# A nanobody against the UPF0235 protein G4V39_08120

The target is the UPF0235 protein G4V39_08120 from Thermodesulfobacteriaceae.

Target sequence: MDPIVSHPQGVILKIHVQPRAKKTEIVGRHGQAVKIRLAAPPVDGRANEALVAYLAKILSRPRTDFSIISGAKGREKKILIRGATIEEVTKAFGV

Starting nanobody, numbered sequentially along the chain: EVQLVESGGGLVQAGGSLRLSCVASGITLENYPNAWYRQPPGNERDWVATILFDRTAYADSVKGRFTVSRDNAKNTLYLQMNSLEPEDTATYYCWDRRHKIWGQGTLVTVSS

Modelled complex:
């Protein structure tokens, strides 16, 4: 299954989070998800804030476009990116 | 340690085709987003195409003419370029975002 999925409101991104990294970066695939290392402590609220901040920066979108729709307290998360296209997300992760 | 080496460039007439290769060593391409860029003479490097897992994305100027693909067994990224136009003349580079590594480039010249 693809980690990047169409949604009527935009794109759903499936993410596996690894906290306490030295820097925030996309690592690659982890099962059915994109693995992202986060330079954030393993406190759910801070990790979630860091993840959204990172994604918003690389997509050049306001943080309000991003909603964590599942996994707020876990390592496996789904994020809705409102108004995004699969092409936009694919490009952003390659640049 | 990580190295990307492009090949397959050359001189081709407008309307022609070329296939570029980018061989990676020190990493496994399947695990990382990979991209092609090009630098026309005297200009900045422009994004061309990205492959990430099973997804691809293309610059508007090349959609329908260029196809990016990956051969995991050969650890090689490809760019199939069809219906080439003189404005496609550039040095083409592959890019690995994870390690922030460029290849040395391969020159494509499209003559009218």

All structures and outcomes here are computed predictions, and experiments might show something different.

## 1. Mutant D54E+R97K

D54E+R97K, which alters CDR2 and CDR3, scores above the starting design and becomes the current lead. Like the aspartate it replaces, Glu54 lies near the target's similarly charged Asp2, but its longer side chain also forms a salt bridge with target Arg29. Lys97 keeps the arginine's contacts with target Gly94 and Val95, including a hydrogen bond to the Val95 backbone, and adds target Phe93. The binder's Tyr58 backbone also gains a hydrogen bond to target Glu87. Either substitution could account for the improvement.

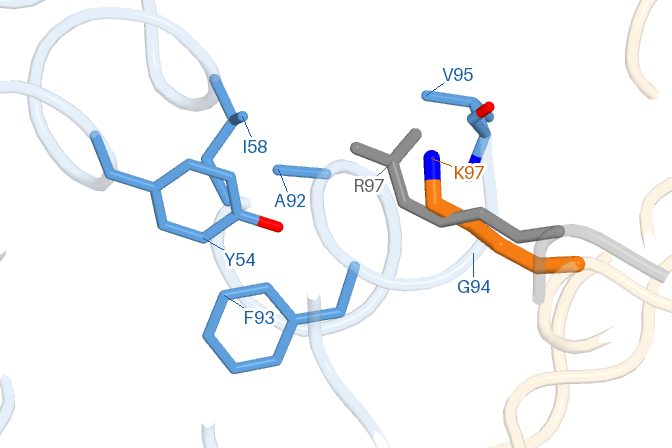
R97K near target Phe93, Gly94 and Val95, with the old side chain gray, the new one orange and target residues blue. Throughout, dashed lines are the polar contacts of just the one model drawn; the discussion ignores those that don't recur across predictions.

## 2. Mutant L52Q

L52Q, in CDR2, is a far poorer predicted binder than the current lead. Leu52 rests against target Phe93, whereas the glutamine mutant has no reliable pose. A polar amide is probably ill suited to this nonpolar contact.

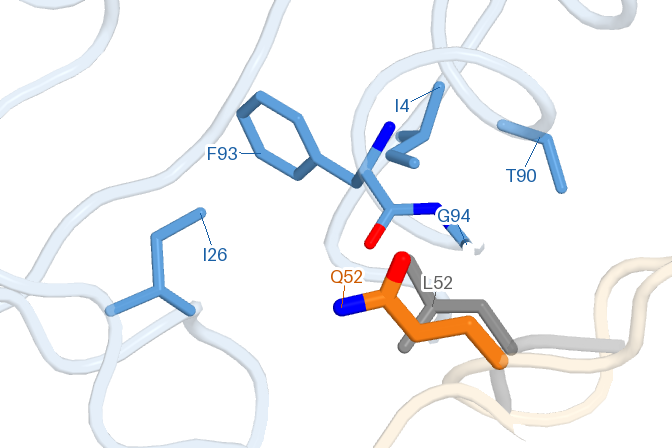
L52Q with target Ile4, Ile26 and Phe93.

## 3. Mutant R55K

With R55K in CDR2, the design scores about level with the current lead, and Arg55 stays. Lysine preserves the salt bridge to target Asp2 and the packing against target Ile86 and Thr90. It gives up packing against Asp2 and a hydrogen bond to the backbone of target Ile4, so these appear dispensable.

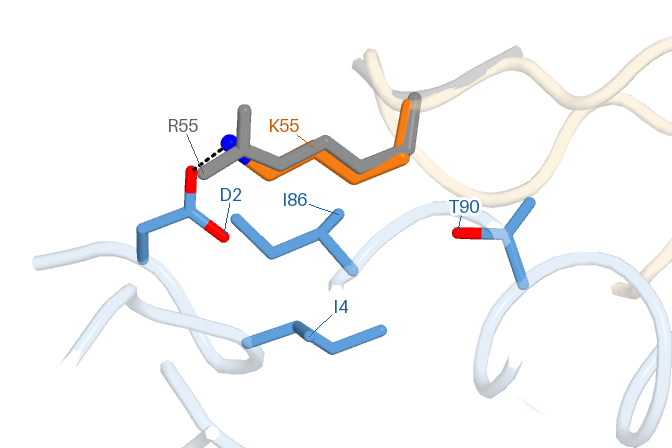
R55K with target Asp2, Ile4, Ile86 and Thr90.

## 4. Mutant F53P

The CDR2 mutant F53P is expected to be a much weaker binder than the current lead. Phe53 lies against target Pro3, Gly28, Arg29 and Val34, and with proline the binder cannot be placed with confidence. Proline lacks the broad aromatic face and also restricts the backbone, either of which could matter.

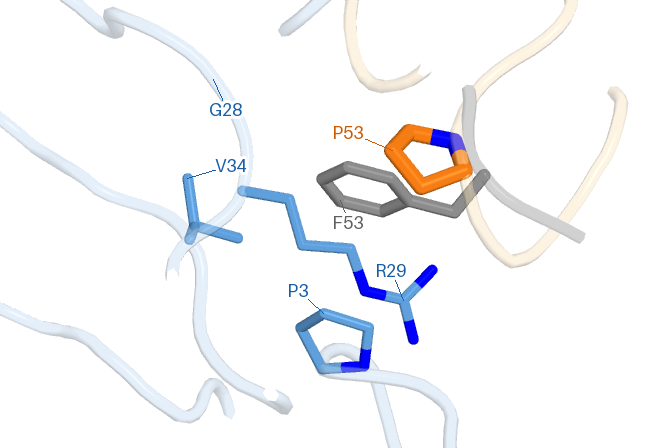
F53P, laid onto the earlier design's pose, with target Pro3, Gly28, Arg29 and Val34.

## 5. Mutant W95R

W95R, at the base of CDR3, scores below the current lead. The binder's Trp95 hydrogen-bonds to the backbone of target Gly94, while arginine makes no lasting contact. Arginine can also donate hydrogen bonds, so the advantage of tryptophan may lie in a rigid ring that holds its donor in place.

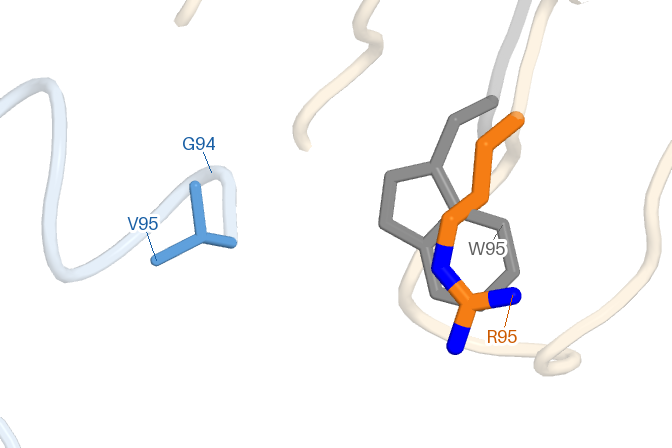
W95R with target Gly94 and Val95.

## 6. Mutant P33L

Making P33L in CDR1 gives a far poorer predicted binder. In the current lead, Pro33 fits against target Phe93 and Gly94, but the leucine mutant's position is uncertain. Both side chains are nonpolar, which suggests that proline's compactness or its hold on the loop is what counts.

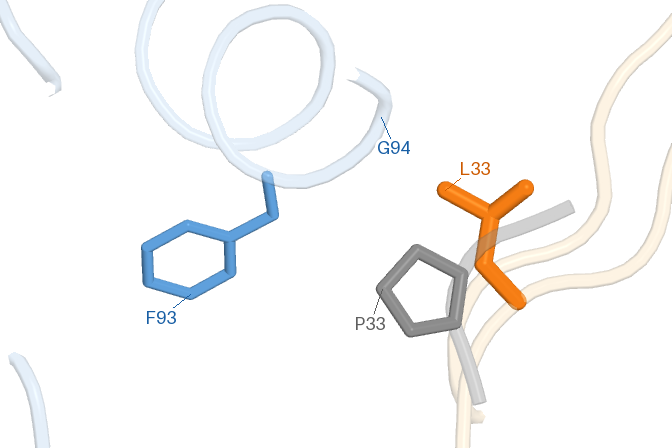
P33L with target Phe93 and Gly94.

## 7. Mutant E54N

E54N, in CDR2, is expected to bind about as well as the current lead, which keeps Glu54. The neutral asparagine only grazes target Asp2, removing both the like-charge pairing there and the salt bridge to target Arg29. The two effects may cancel, or both may be small.

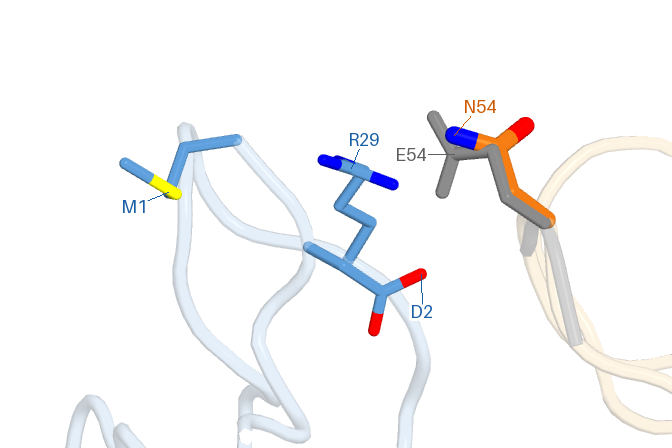
E54N with target Met1, Asp2 and Arg29.

## 8. Mutant F53V

The CDR2 substitution F53V scores far below the current lead. No dependable pose emerges, and valine is probably too short to cover target Pro3, Gly28, Arg29 and Val34 as phenylalanine does. Being hydrophobic does not seem to be enough here.

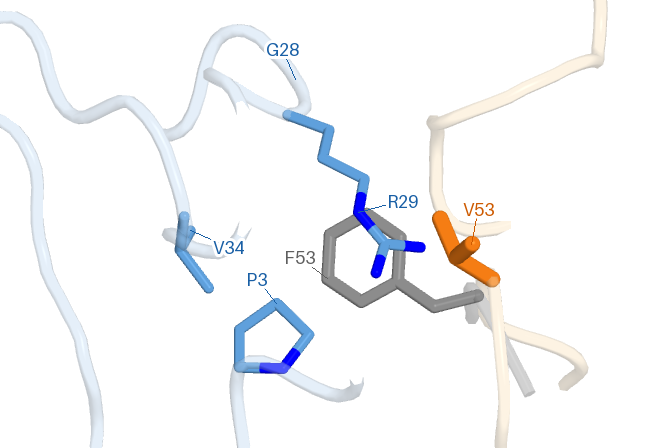
F53V, laid onto the earlier design's pose, with target Pro3, Gly28, Arg29 and Val34.

## 9. Mutant L52W

L52W, in CDR2, is neither a better nor a poorer predicted binder, so Leu52 remains. Tryptophan keeps the contact with target Phe93 and extends to target Ile26 and Val34. Elsewhere, binder Glu30 replaces Glu54 as the salt-bridge partner of target Arg29, binder Asn31 forms a backbone hydrogen bond with that arginine, and binder Thr50 meets target Gly94. The hydrogen bonds from binder Tyr58 and Trp95 disappear. The site seems to accept a larger ring, with gains and losses roughly balanced.

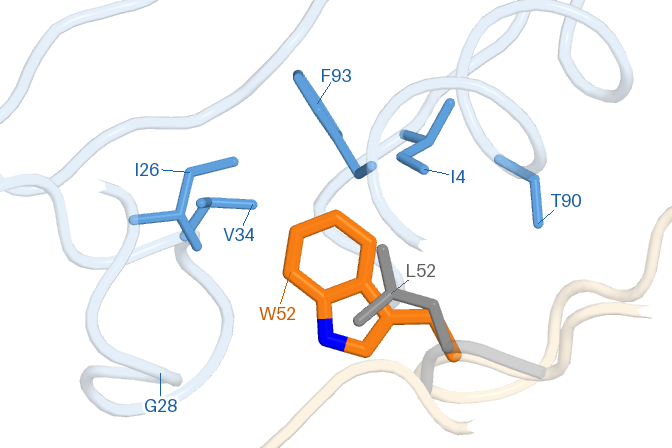
L52W with target Ile26, Val34 and Phe93.

## 10. Mutant A35Y+L52M

Together, A35Y in CDR1 and L52M in CDR2 are expected to give a much weaker binder than the current lead. Ala35 only brushes target Gly94 and Leu52 contacts target Phe93, while the double mutant has no trustworthy pose. Tyrosine may be too large for the alanine's space, but its effect cannot be separated from that of methionine.

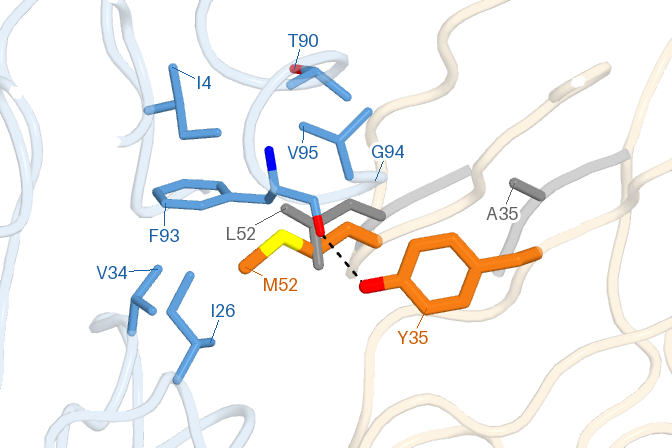
A35Y+L52M with target Ile26, Phe93, Gly94 and Val95.

## 11. Mutant F53I+K97Q

F53I+K97Q, spanning CDR2 and CDR3, scores far below the current lead. It removes the ring lying against target Pro3, Gly28, Arg29 and Val34, along with the lysine that runs past target Phe93 and Gly94 to bond with the Val95 backbone. The resulting pose is unreliable. Earlier results at position 53 cast suspicion on the isoleucine, though glutamine may contribute.

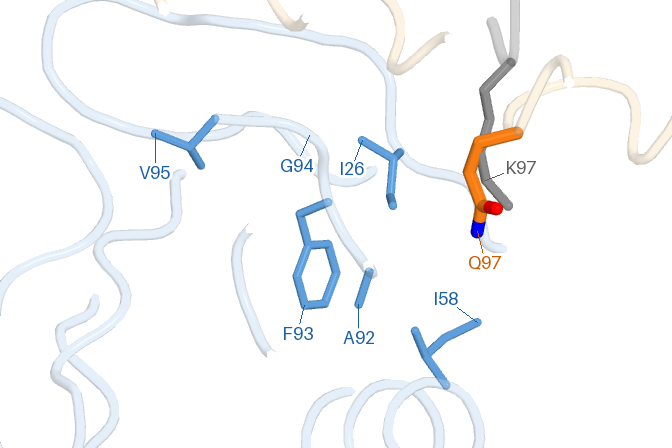
K97Q with target Phe93, Gly94 and Val95.

## 12. Mutant R55N

R55N, in CDR2, is a better predicted binder and takes over as the current lead. Asparagine trades the salt bridge to target Asp2 for a hydrogen bond and drops the bond to target Ile4, while still lying against target Ile86 and Thr90. Nearby, binder Phe53 reaches Ile4, the Glu54 backbone bonds to Asp2, and Asn31 makes a backbone hydrogen bond with target Arg29, although Glu54 loses its salt bridge to that residue. Since lysine brought no gain, a shorter, neutral side chain may let the loop settle more favorably.

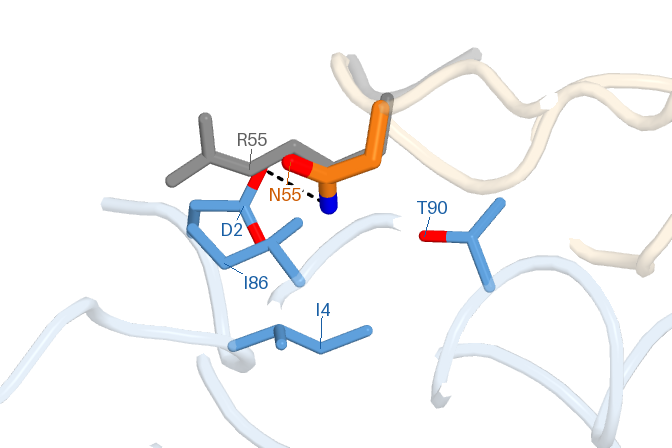
R55N with target Asp2, Ile4, Ile86 and Thr90.

## 13. Mutant F53I

On its own, F53I in CDR2 is expected to be a far weaker binder than the current lead. Phe53 contacts target Pro3, Ile4, Gly28, Arg29 and Val34, of which isoleucine retains only Arg29. Binder Tyr32 and Thr50 pick up target Gly28 and Gly94 respectively, but binder Arg98 leaves target Val27, and Glu54 again sits near the like charge of target Asp2. As with proline and valine, the likely cause is loss of the ring's reach.

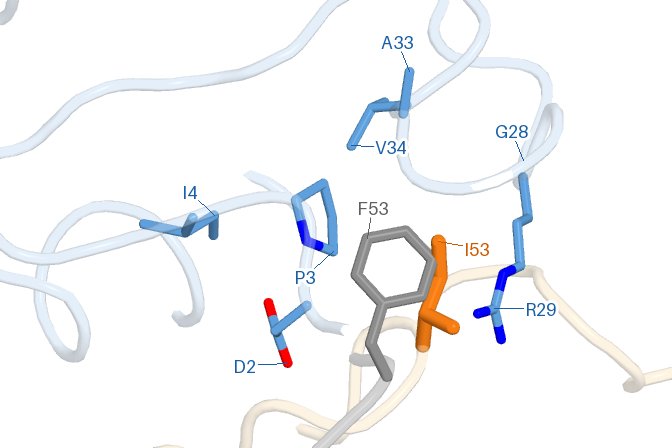
F53I with target Pro3, Ile4, Gly28, Arg29 and Val34.

## 14. Mutant A57Y

The CDR2 mutant A57Y scores far below the current lead. Ala57 nestles against Glu87, Thr90 and Lys91 on a target helix, and with tyrosine the binder's placement becomes doubtful. The helix probably passes too close to leave room for a ring.

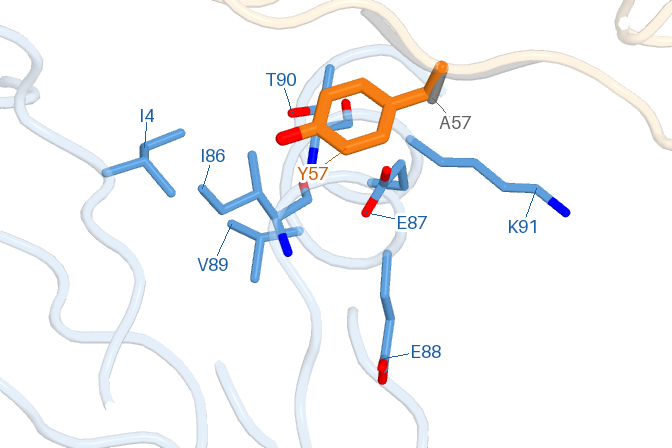
A57Y, laid onto the earlier design's pose, with target Glu87, Thr90 and Lys91.

## 15. Mutant L52R

L52R, in CDR2, is a much poorer predicted binder than the current lead. Leucine's contact with target Phe93 gives way to an uncertain pose. With tryptophan tolerated and glutamine disfavored, the difficulty is more likely polarity than size.

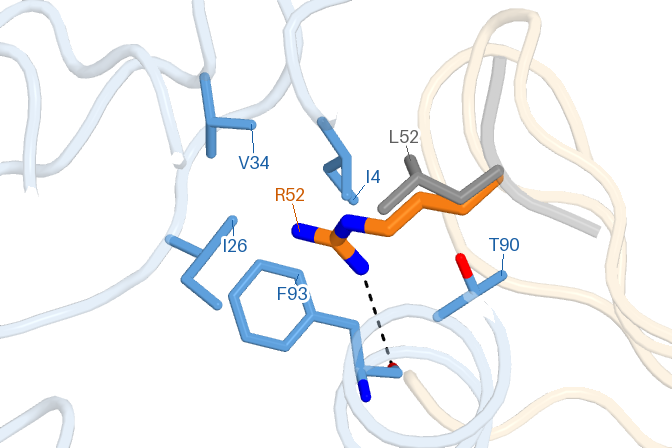
L52R with target Ile26, Val34 and Phe93.

## 16. Mutant N31R

N31R, in CDR1, scores about the same as the current lead and is not carried forward. Both asparagine and arginine form a backbone-to-backbone hydrogen bond with target Arg29. That bond does not involve the side chain, which may explain the indifference.

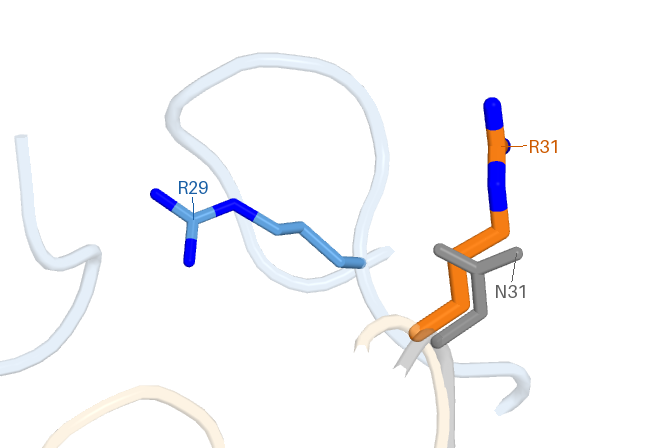
N31R with target Arg29.

## 17. Mutant Y32L

With Y32L in CDR1, the design is expected to be a much stronger binder and becomes the current lead. Leucine lies against target Val27, as tyrosine did. Binder Pro33 gains target Ile26, and binder Arg98 regains a salt bridge with target Glu25 seen in the starting design. Meanwhile, Asn31 loses its backbone bond to target Arg29, and Phe53 loses target Ile4 and Gly28. A smaller aliphatic side chain may seat the loop better on this strand, but the contacts do not explain so large a gain.

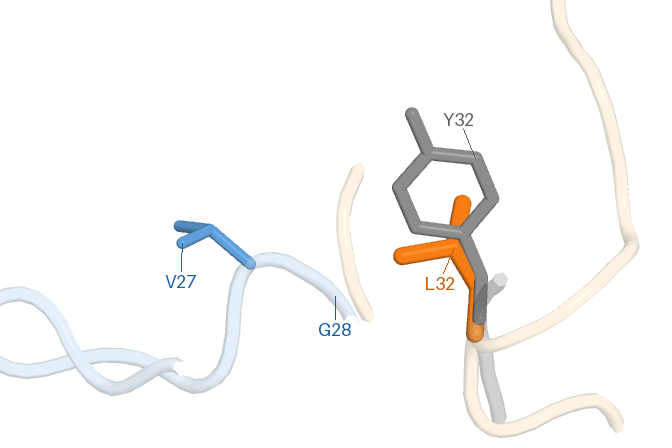
Y32L with target Val27 and Gly28.

## What the predictions favor

The best design carries Y32L+D54E+R55N+R97K. It scores far above the starting nanobody, and its interface is predicted with confidence.

Final sequence: EVQLVESGGGLVQAGGSLRLSCVASGITLENLPNAWYRQPPGNERDWVATILFENTAYADSVKGRFTVSRDNAKNTLYLQMNSLEPEDTATYYCWDKRHKIWGQGTLVTVSS

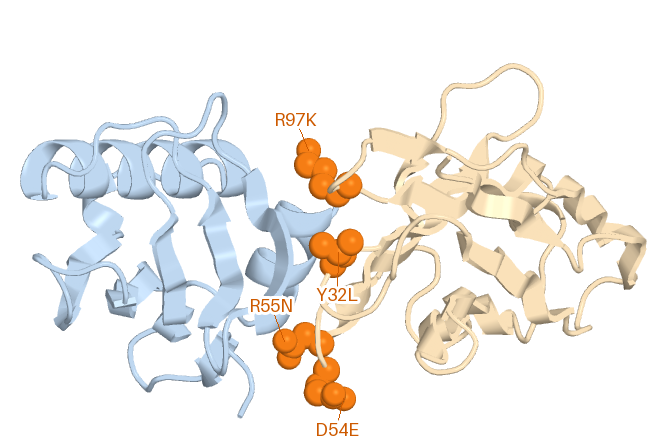
The final complex, with the target pale blue, the binder pale orange and the side chains that differ from the start as orange spheres.

The predictions favor a close, nonpolar fit built on binder positions 33, 52, 53 and 57. Target Ile26 and Phe93 suit a compact proline at 33 and a hydrophobic residue at 52, either leucine or tryptophan. The patch around target Pro3, Arg29 and Val34 calls for phenylalanine at 53, and the helix bearing target Thr90 for a residue as small as alanine at 57. Beside target Val27, leucine is strongly preferred to tyrosine at 32.

Among polar contacts, the predictions favor asparagine over a long cation at binder position 55, facing target Asp2, and tryptophan at 95, bonded to the backbone of target Gly94. Lys97 bonds to the backbone of target Val95, though its own contribution is untested. Binder positions 31 and 54 tolerate the alternatives tried. The substitutions to avoid are polar or charged residues at 52, smaller nonaromatic ones at 53, added bulk at 33 or 57, and arginine at 95.